Designing a minibinder against a Vibrio agarilyticus Rap1a domain protein

The target was the Rap1a immunity protein domain-containing protein of Vibrio agarilyticus, possibly a single domain of it.

Target sequence: MLLMLSFSVQAEYTKDDESICVAGRTAAGLIMHYRQQGESAQDLFDYFGSVDVPKSVKSIYIKLVEQAYKLPKVSNLEYKEMAISQFEERTYALCKEQRSK

Starting binder: MSLVDIFDDLFRAVMTQPDISKRLIRRLFDLKVLFHSALMNRDPDNDDRMEALARRLRRIVSRYMGRRLRYADGDEDGDDDFDADEDDEDED

A model of the two together, with the target as the first chain:
């Protein structure tokens, strides 16, 4: 017979998960803003190569730089704002999806 | 409102401005990576560090917005309000 009392929840999204995904969204926004100002990806790779934080943090930022620089730089201010917002929300959505498994 | 939400709101207040300087963006990167690192490695010392970083960011935002108000009132952008004193205040 079975077990009717197993209430274990799977794939639960916690407050800590939200904090991490918000932090990732903000990082994406900052990186895409830098991209949309026409600055070089190499400047960011050099910065993250020198900053004294754990490798796991560096890896997050380096991946975001790679992703942001695959997207076009746009010239119109409204389209720049749109590019930044879309990259933020993509990053947040992927984080949320990944942490809900 | 969590500390992460406060930090994010302060970043967005500055990052929605279209003409922020490269120097300010670099300072924002410095604060952001340290805050993100402390968040991912939570221990008692890192909670205090996150609070200190949020206080530093709040001061930067306030001075940036104050500089913009002076500019809007007809004064030119002055770099001397921006700087070295903030860093000295936060050493403790």
């Amino acid at each position: 017979m079975l077990l009717m009392l197993s209430f274990s929840v799977q794939a639960e999204y916690t407050k800590d998960d939200e904090s991490i995904c918000v932090a990732g969204r903000t990082a994406a926004g900052l990186i895409m803003h830098y991209r949309q100002q026409g600055e070089s990806a190499q400047d960011l790779f050099d910065y993250f190569g020198s900053v004294d934080v754990p490798k796991s943090v560096k890896s997050i930022y380096i991946k975001l730089v790679e992703q942001a620089y695959k997207l076009p730089k746009v010239s119109n201010l409204e389209y720049k704002e749109m590019a930044i917002s879309q990259f933020e929300e993509r990053t947040y959505a992927l984080c949320k999806e990944q942490r809900s498994k | 409102m969590s500390l992460v939400d406060i930090f994010d709101d302060l970043f967005r207040a500055v990052m929605t401005q279209p003409d922020i300087s490269k120097r300010l963006i670099r300072r924002l990167f410095d604060l952001k990576v340290l805050f993100h690192s402390a968040l991912m490695n939570r221990d008692p010392d890192n909670d205090d560090r996150m609070e200190a970083l949020a206080r530093r960011l709040r001061r930067i935002v306030s001075r940036y917005m104050g500089r913009r108000l002076r500019y809007a009132d007809g004064d030119e952008d002055g770099d001397d309000d921006f700087d070295a004193d903030e860093d000295d205040e936060d050493e403790d």

All structures and binding outcomes described here were computed, not measured.

1. Leu28Met + Leu39Ser + Met40Phe was predicted to destabilize the complex greatly relative to the starting binder. Binder Leu39 and Met40 had rested against target Ser19 and Ile60, while Leu28 only grazed target Leu30. The candidate could not be placed reliably, perhaps because serine removed nonpolar surface and phenylalanine fitted less easily than flexible methionine.

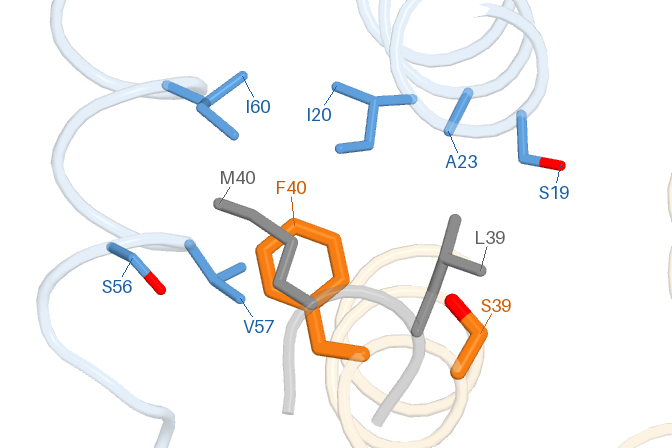
Met40Phe and Leu39Ser near target Ser19 and Ile60, with old side chains gray, new ones orange and target residues blue. The close-ups each come from a single predicted structure, whose polar contacts are dashed; the text counts only contacts that most of the models share.

2. With Met15Val + Ile25Pro + Arg26Trp, the modelled interaction got much weaker. Trp26 reached target Tyr34, Leu44 and Tyr47, but Val15 lost methionine's packing on target Leu30 and hardly reached His33. Proline, which lacks a backbone amide hydrogen, may also have strained the binder's second helix.

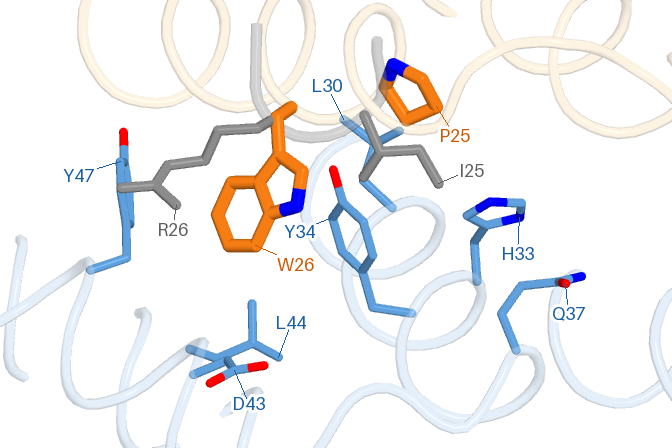
Arg26Trp and Ile25Pro near target Tyr34, Leu44 and Tyr47.

3. Val4Phe + Lys22Arg + Leu34Gly came out far behind in the prediction. Phe4 kept target Ser19 but lost Val22. Arg22 retained the salt bridge to target Glu39 but not the one to Asp43, despite carrying the same charge as lysine. Gly34 gave up only a marginal contact, though glycine can loosen a helix.

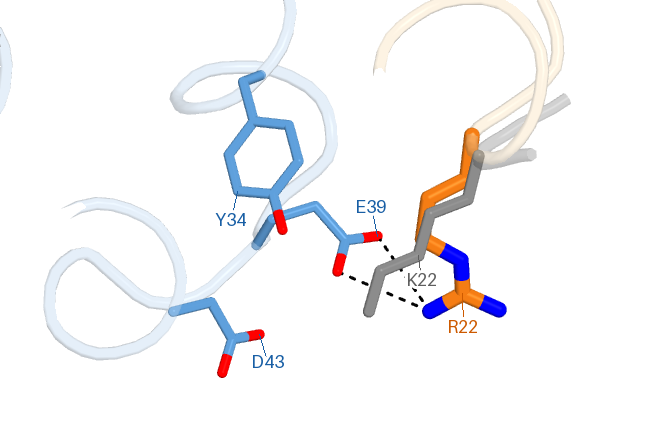
Lys22Arg beside target Glu39 and Asp43.

4. Predicted binding was sharply reduced by Asp8Gln + Phe11Asn, and no dependable pose emerged. Asp8 had formed a salt bridge with target Arg25 and a hydrogen bond with Thr26, while Phe11 covered target Thr26 and Leu30. Short, polar asparagine may have left that patch poorly covered.

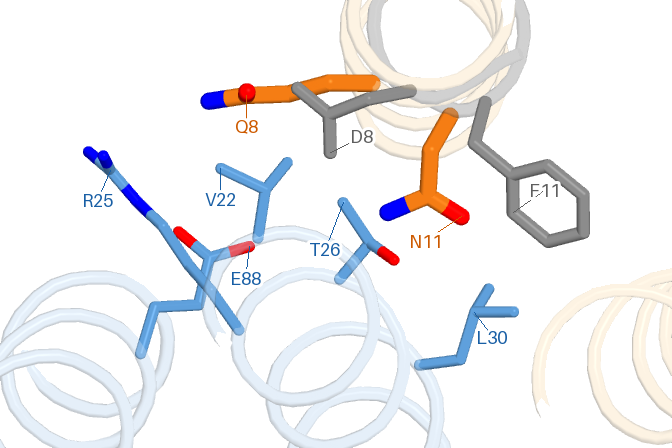
Phe11Asn and Asp8Gln near target Arg25, Thr26 and Leu30.

5. Met15Ile + Leu28Arg + Ser37Phe made the modelled interaction far weaker and left the binder's position uncertain. Met15 had lain against target Leu30 and His33, and Ser37 against Val53. A charge at 28, close to target Leu30, or a bulky ring at 37 could each have disturbed these largely nonpolar contacts.

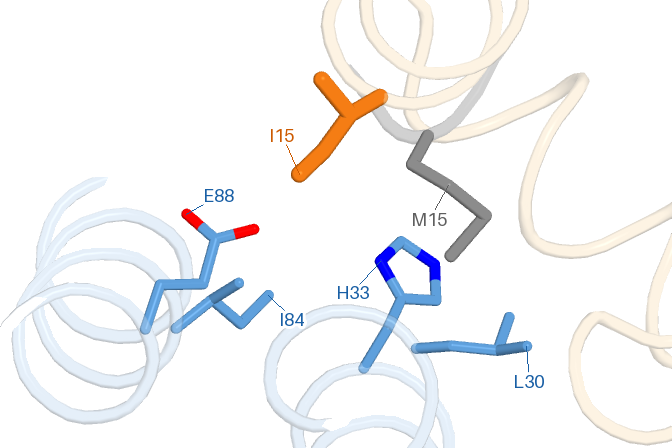
Met15Ile, laid onto the earlier design's pose, near target Leu30 and His33.

6. Lys22Glu + Ile25Val + Phe29Val + Met40Phe was predicted to destabilize the complex severely, with no trustworthy pose. Phe29 had nestled among target Leu30, Ile31, Tyr34, Leu44, Tyr47 and Phe48, a hydrophobic pocket that valine was probably too small to fill. Glu22 also put a negative charge where lysine had paired with target Glu39 and Asp43.

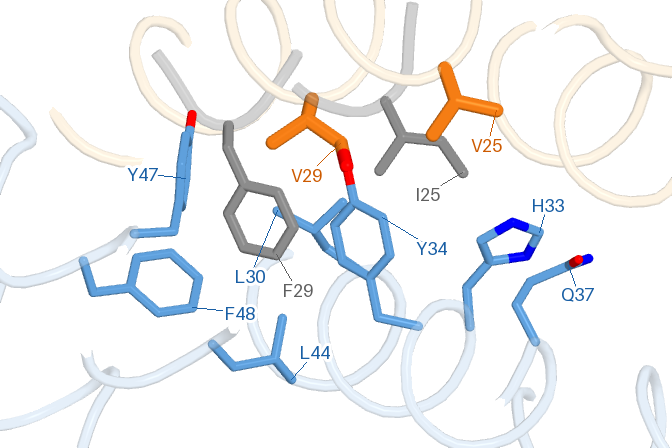
Phe29Val and Ile25Val near target Leu30, Tyr34, Leu44 and Phe48.

7. Asp8His + Met15Leu + Gln17Phe + Ile20Leu improved predicted binding and became the running best. His8 traded aspartate's polar bonds for packing on target Val22, Ala23 and Thr26. Leu15 added target Gly29 to its contacts, and Leu20 gained His33 while keeping a backbone hydrogen bond to Gln37. Phe17 made no lasting contact. Broader packing plausibly outweighed the lost salt bridge, though no substitution could be credited alone.

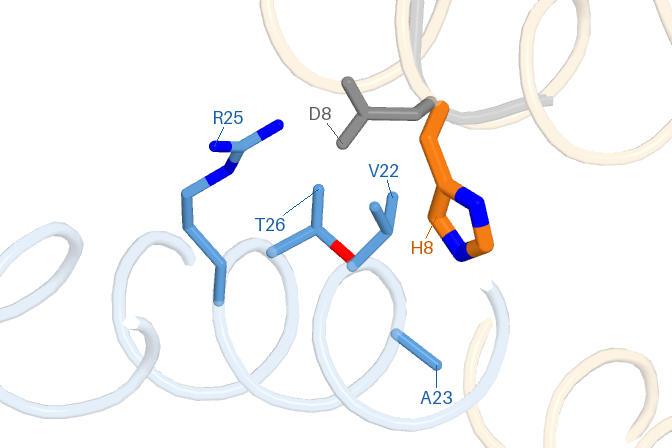
Asp8His beside target Val22, Ala23, Arg25 and Thr26.

8. Against this new running best, Val4His + Leu15Gly + Val33Ile + Met40Glu fell far behind in the prediction and gave no reliable pose. Glycine removed the side chain that had covered target Gly29, Leu30 and His33, and glutamate brought charge to the spot facing target Ile60. Either could have masked the effect of the milder change at 33.

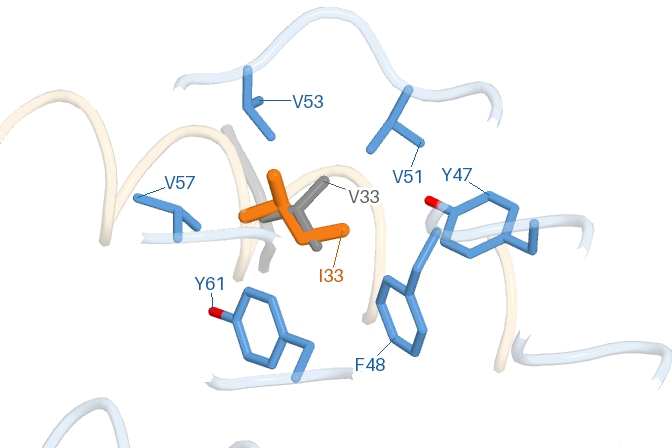
Val33Ile near target Phe48, Val53 and Tyr61.

9. The modelled interaction got stronger with Phe11Gln + Lys32Ser, and both substitutions were carried forward. Gln11 lay against target Thr26 and Leu30 and hydrogen-bonded to the Thr26 backbone. Ser32 gave up lysine's contacts with target Ala23, Thr26, Ala27 and Leu30 but still bonded to Tyr61. Avoiding a buried charge may have compensated for the smaller contact surface.

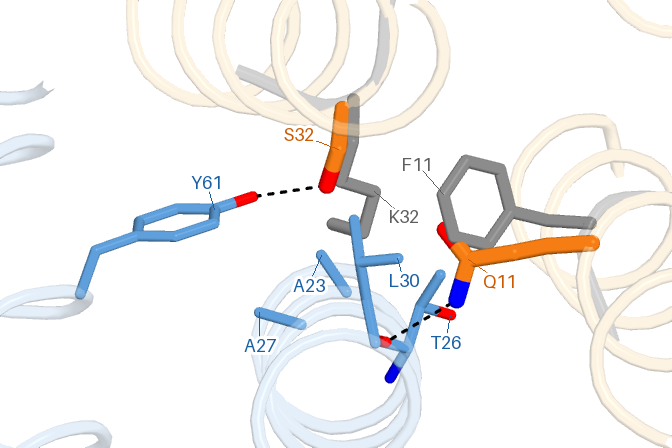
Lys32Ser and Phe11Gln near target Thr26, Leu30 and Tyr61.

10. Val4Ala + Ile25Leu + Arg26His + Phe29Leu left predicted binding essentially unchanged, so the running best stayed. Ala4, Leu25 and His26 preserved their predecessors' packing, and the latter two added backbone hydrogen bonds with target Tyr34. Leu29 lost target Ile31, Leu44 and Phe48 but touched Tyr61. Gains and losses may have cancelled.

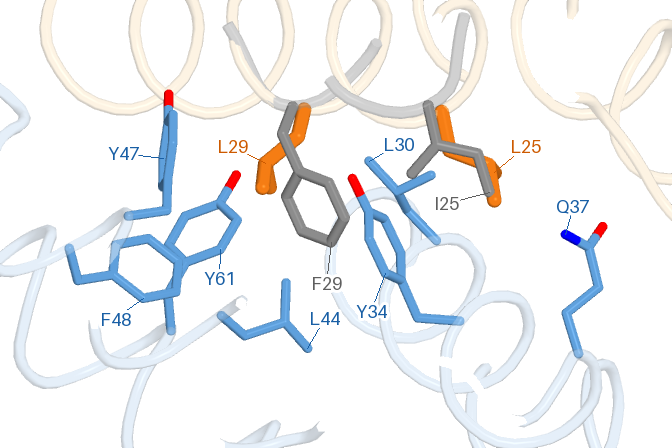
Phe29Leu and Ile25Leu near target Leu30, Tyr34, Tyr47 and Tyr61.

11. Asp19Glu + Leu34Phe was predicted to destabilize the complex substantially. Phe34 made firmer contact with target Val53, but Glu19 lost the loop's backbone hydrogen bond to Gln37 at that position. Binder His8 and Gln11 also lost their hydrogen bonds to target Thr26, and Gln11 reached Glu88, suggesting that the first helix had shifted.

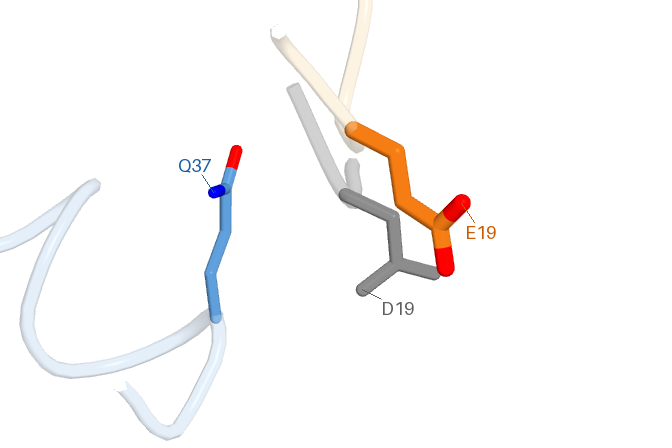
Asp19Glu beside target Gln37.

12. For Phe7Met + Leu15Met + Ile25Phe, predicted binding was greatly reduced. Met7 and Phe25 each touched more of the target, but Met15 left target Gly29, Leu30 and His33 for Glu81 and Ile84, and His8 lost its bond to target Thr26. Methionine had reached Leu30 in the starting binder, so the bulkier ring at 25, now on Leu30, may have displaced it.

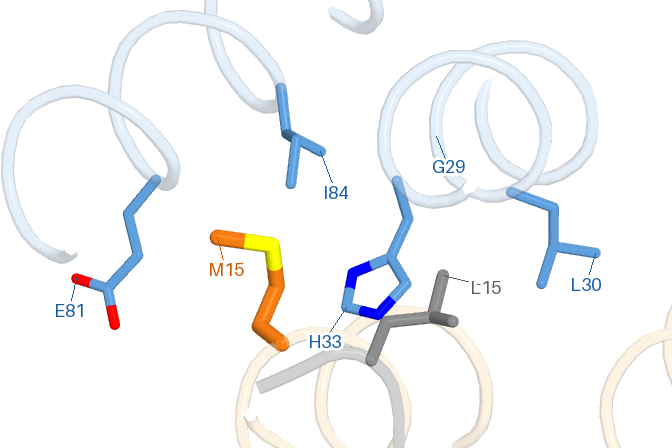
Leu15Met among target Leu30, His33, Glu81 and Ile84.

13. Gln11Tyr + Leu15Val + Leu20Met came out well behind in the prediction. Tyr11 spread over target Thr26, Gly29, Leu30 and His33, hydrogen-bonding to Glu88 in place of the Thr26 backbone. Val15 kept only His33, and Met20 lost its packing on that residue. The larger ring apparently could not make up for the two leucines.

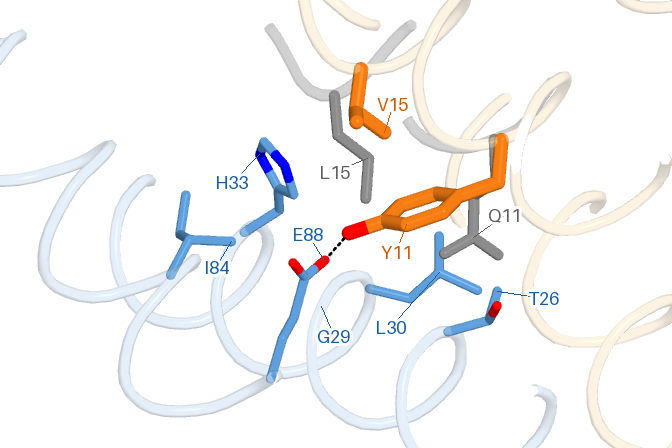
Gln11Tyr and Leu15Val near target Thr26, Leu30, His33 and Glu88.

14. Gln11Ile + Ile25Leu + Val33Met was predicted to stabilize the complex and became the running best. Ile11 kept target Thr26 and Leu30 without the hydrogen bond, and Leu25 stayed on Tyr34. Val33 had touched target Val53 and Tyr61, whereas Met33 also reached Phe48, Val51 and Lys58. A long, flexible side chain filling this hydrophobic hollow was a likely contributor, although it was not tested alone.

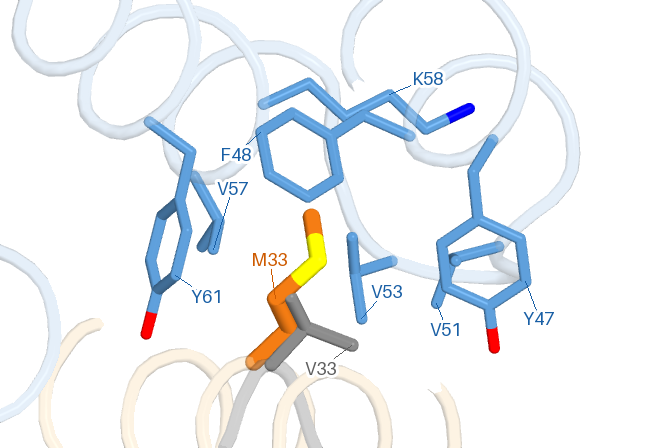
Val33Met among target Phe48, Val51, Val53, Lys58 and Tyr61.

15. The modelled interaction weakened greatly with Ile11Glu + Phe17Leu + His36Phe + Met40Asp. Glu11 formed a salt bridge with target Arg25 but sat close to the like charge of Glu88, whose bridge to binder Arg12 disappeared. Leu17 lost a backbone hydrogen bond to target His33, and Asp40 lost Ile60. Phe36 packed more widely than histidine, yet the poorly placed acids probably cost more.

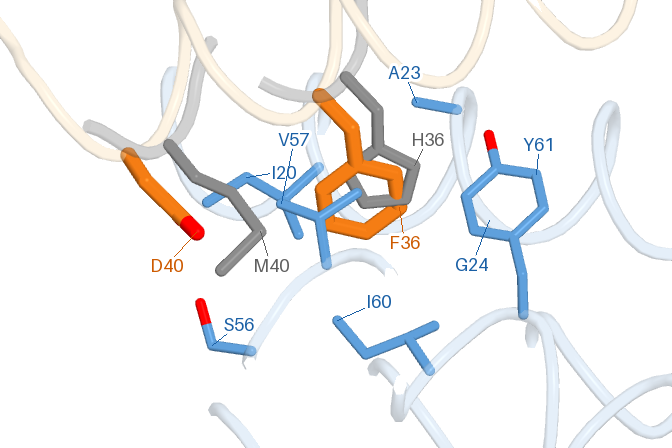
His36Phe and Met40Asp near target Ile20, Ala23, Ile60 and Tyr61.

16. Phe7His + Leu20Tyr reduced predicted binding by a wide margin. His7 only brushed target Thr26, where phenylalanine had packed. Tyr20 hydrogen-bonded to target His33, but the backbone bonds from binder residues 17, 19 and 20 to target His33 and Gln37 vanished. The larger side chain may have pushed the loop out of position.

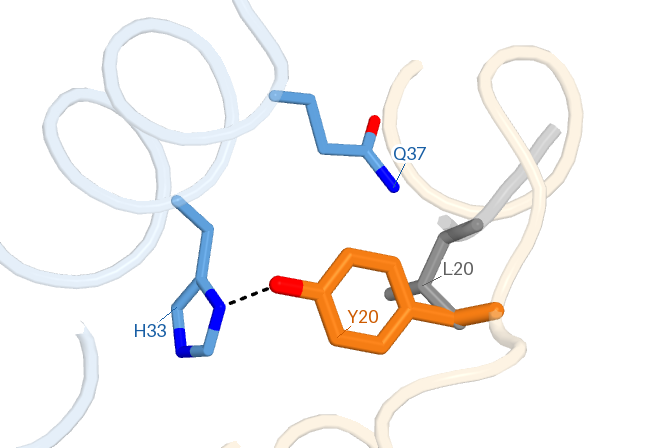
Leu20Tyr beside target His33 and Gln37.

17. Phe29Leu + His36Met came out behind in the prediction. Leu29 held target Leu30 and Tyr61 but lost Ile31, Tyr34, Leu44 and Phe48, while Met36 exchanged target Ile60 for Val57. An underfilled pocket may have mattered, but leucine had been tolerated in candidate 10, so its effect seemed to depend on the accompanying residues.

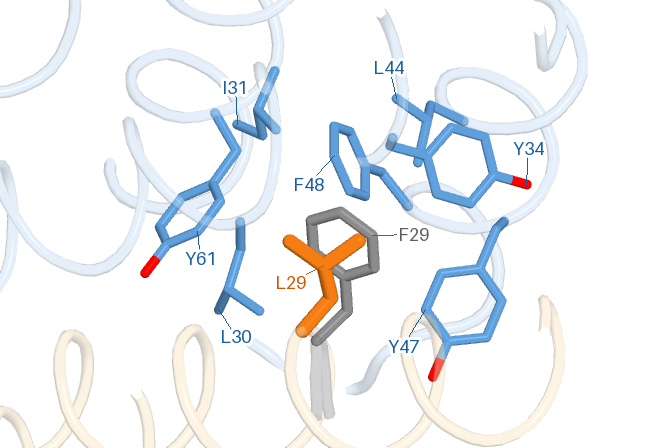
Phe29Leu near target Leu30, Ile31, Tyr34, Leu44, Phe48 and Tyr61.

18. With Asp30Lys + Ser32Ala + His36Gln + Arg68Val, predicted binding stayed about level, and the running best was retained. The hydrogen bonds from binder Asp30 and Ser32 to target Tyr47 and Tyr61 were lost, and Gln36 merely skimmed the surface histidine had covered. Position 68 made no regular contact either way. Although Phe29 regained target Tyr47, the contacts did not fully explain this tolerance.

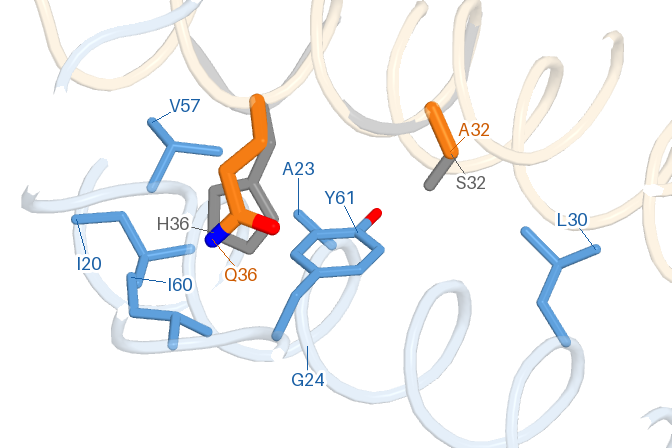
His36Gln and Ser32Ala near target Ala23, Ile60 and Tyr61.

19. Arg26Glu + Leu28Glu + Phe29Tyr was predicted to destabilize the complex heavily. The binder adopted a different pose, in which none of these positions held a contact. Previously they had engaged target Tyr47, Leu30 and the hydrophobic pocket, respectively. Two acids and a hydroxyl were probably costly to bury against this surface.

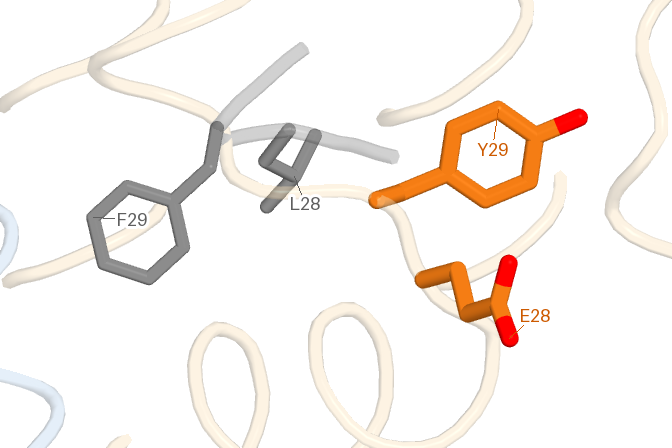
Phe29Tyr and Leu28Glu, with the old binder laid onto the new pose and no target residue close enough to draw.

Candidate 14 was the overall best, far ahead of the start in predicted binding and with a confidently modelled interface. It carried Asp8His + Phe11Ile + Met15Leu + Gln17Phe + Ile20Leu + Ile25Leu + Lys32Ser + Val33Met.

Final binder: MSLVDIFHDLIRAVLTFPDLSKRLLRRLFDLSMLFHSALMNRDPDNDDRMEALARRLRRIVSRYMGRRLRYADGDEDGDDDFDADEDDEDED

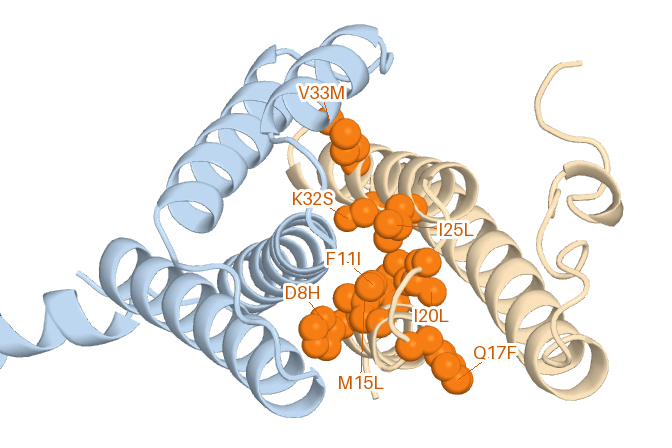
The final complex, with the target pale blue, the binder pale orange and side chains that differ from the start as orange spheres.

Because substitutions always came in groups, preferences at single positions remained inferences. The predictions favored a hydrophobic core on the binder's second helix: Phe29 in the pocket lined by target Leu30, Ile31, Tyr34, Leu44 and Phe48, Met33 reaching toward Val51 and Val53, Leu25 on Tyr34, and Met40 on Ile60. A small, uncharged residue sufficed at binder position 32, beside target Tyr61.

On the first helix, they favored His8, Ile11 and Leu15 along the target stretch from Val22 to His33. Leu20 suited a binder loop whose backbone bonded to target His33 and Gln37. Positive charges fitted at the edges, with binder Lys22 meeting target Glu39 and Asp43, and binder Arg12 meeting Glu81 and Glu88.

The predictions disfavored candidates with acids at binder positions 11, 22, 28 or 40, glycine or proline in the helices, valine or isoleucine at 15, or valine or tyrosine at 29. Extra contacts from a large ring did not rescue candidates that lost neighboring packing or the loop's hydrogen bonds.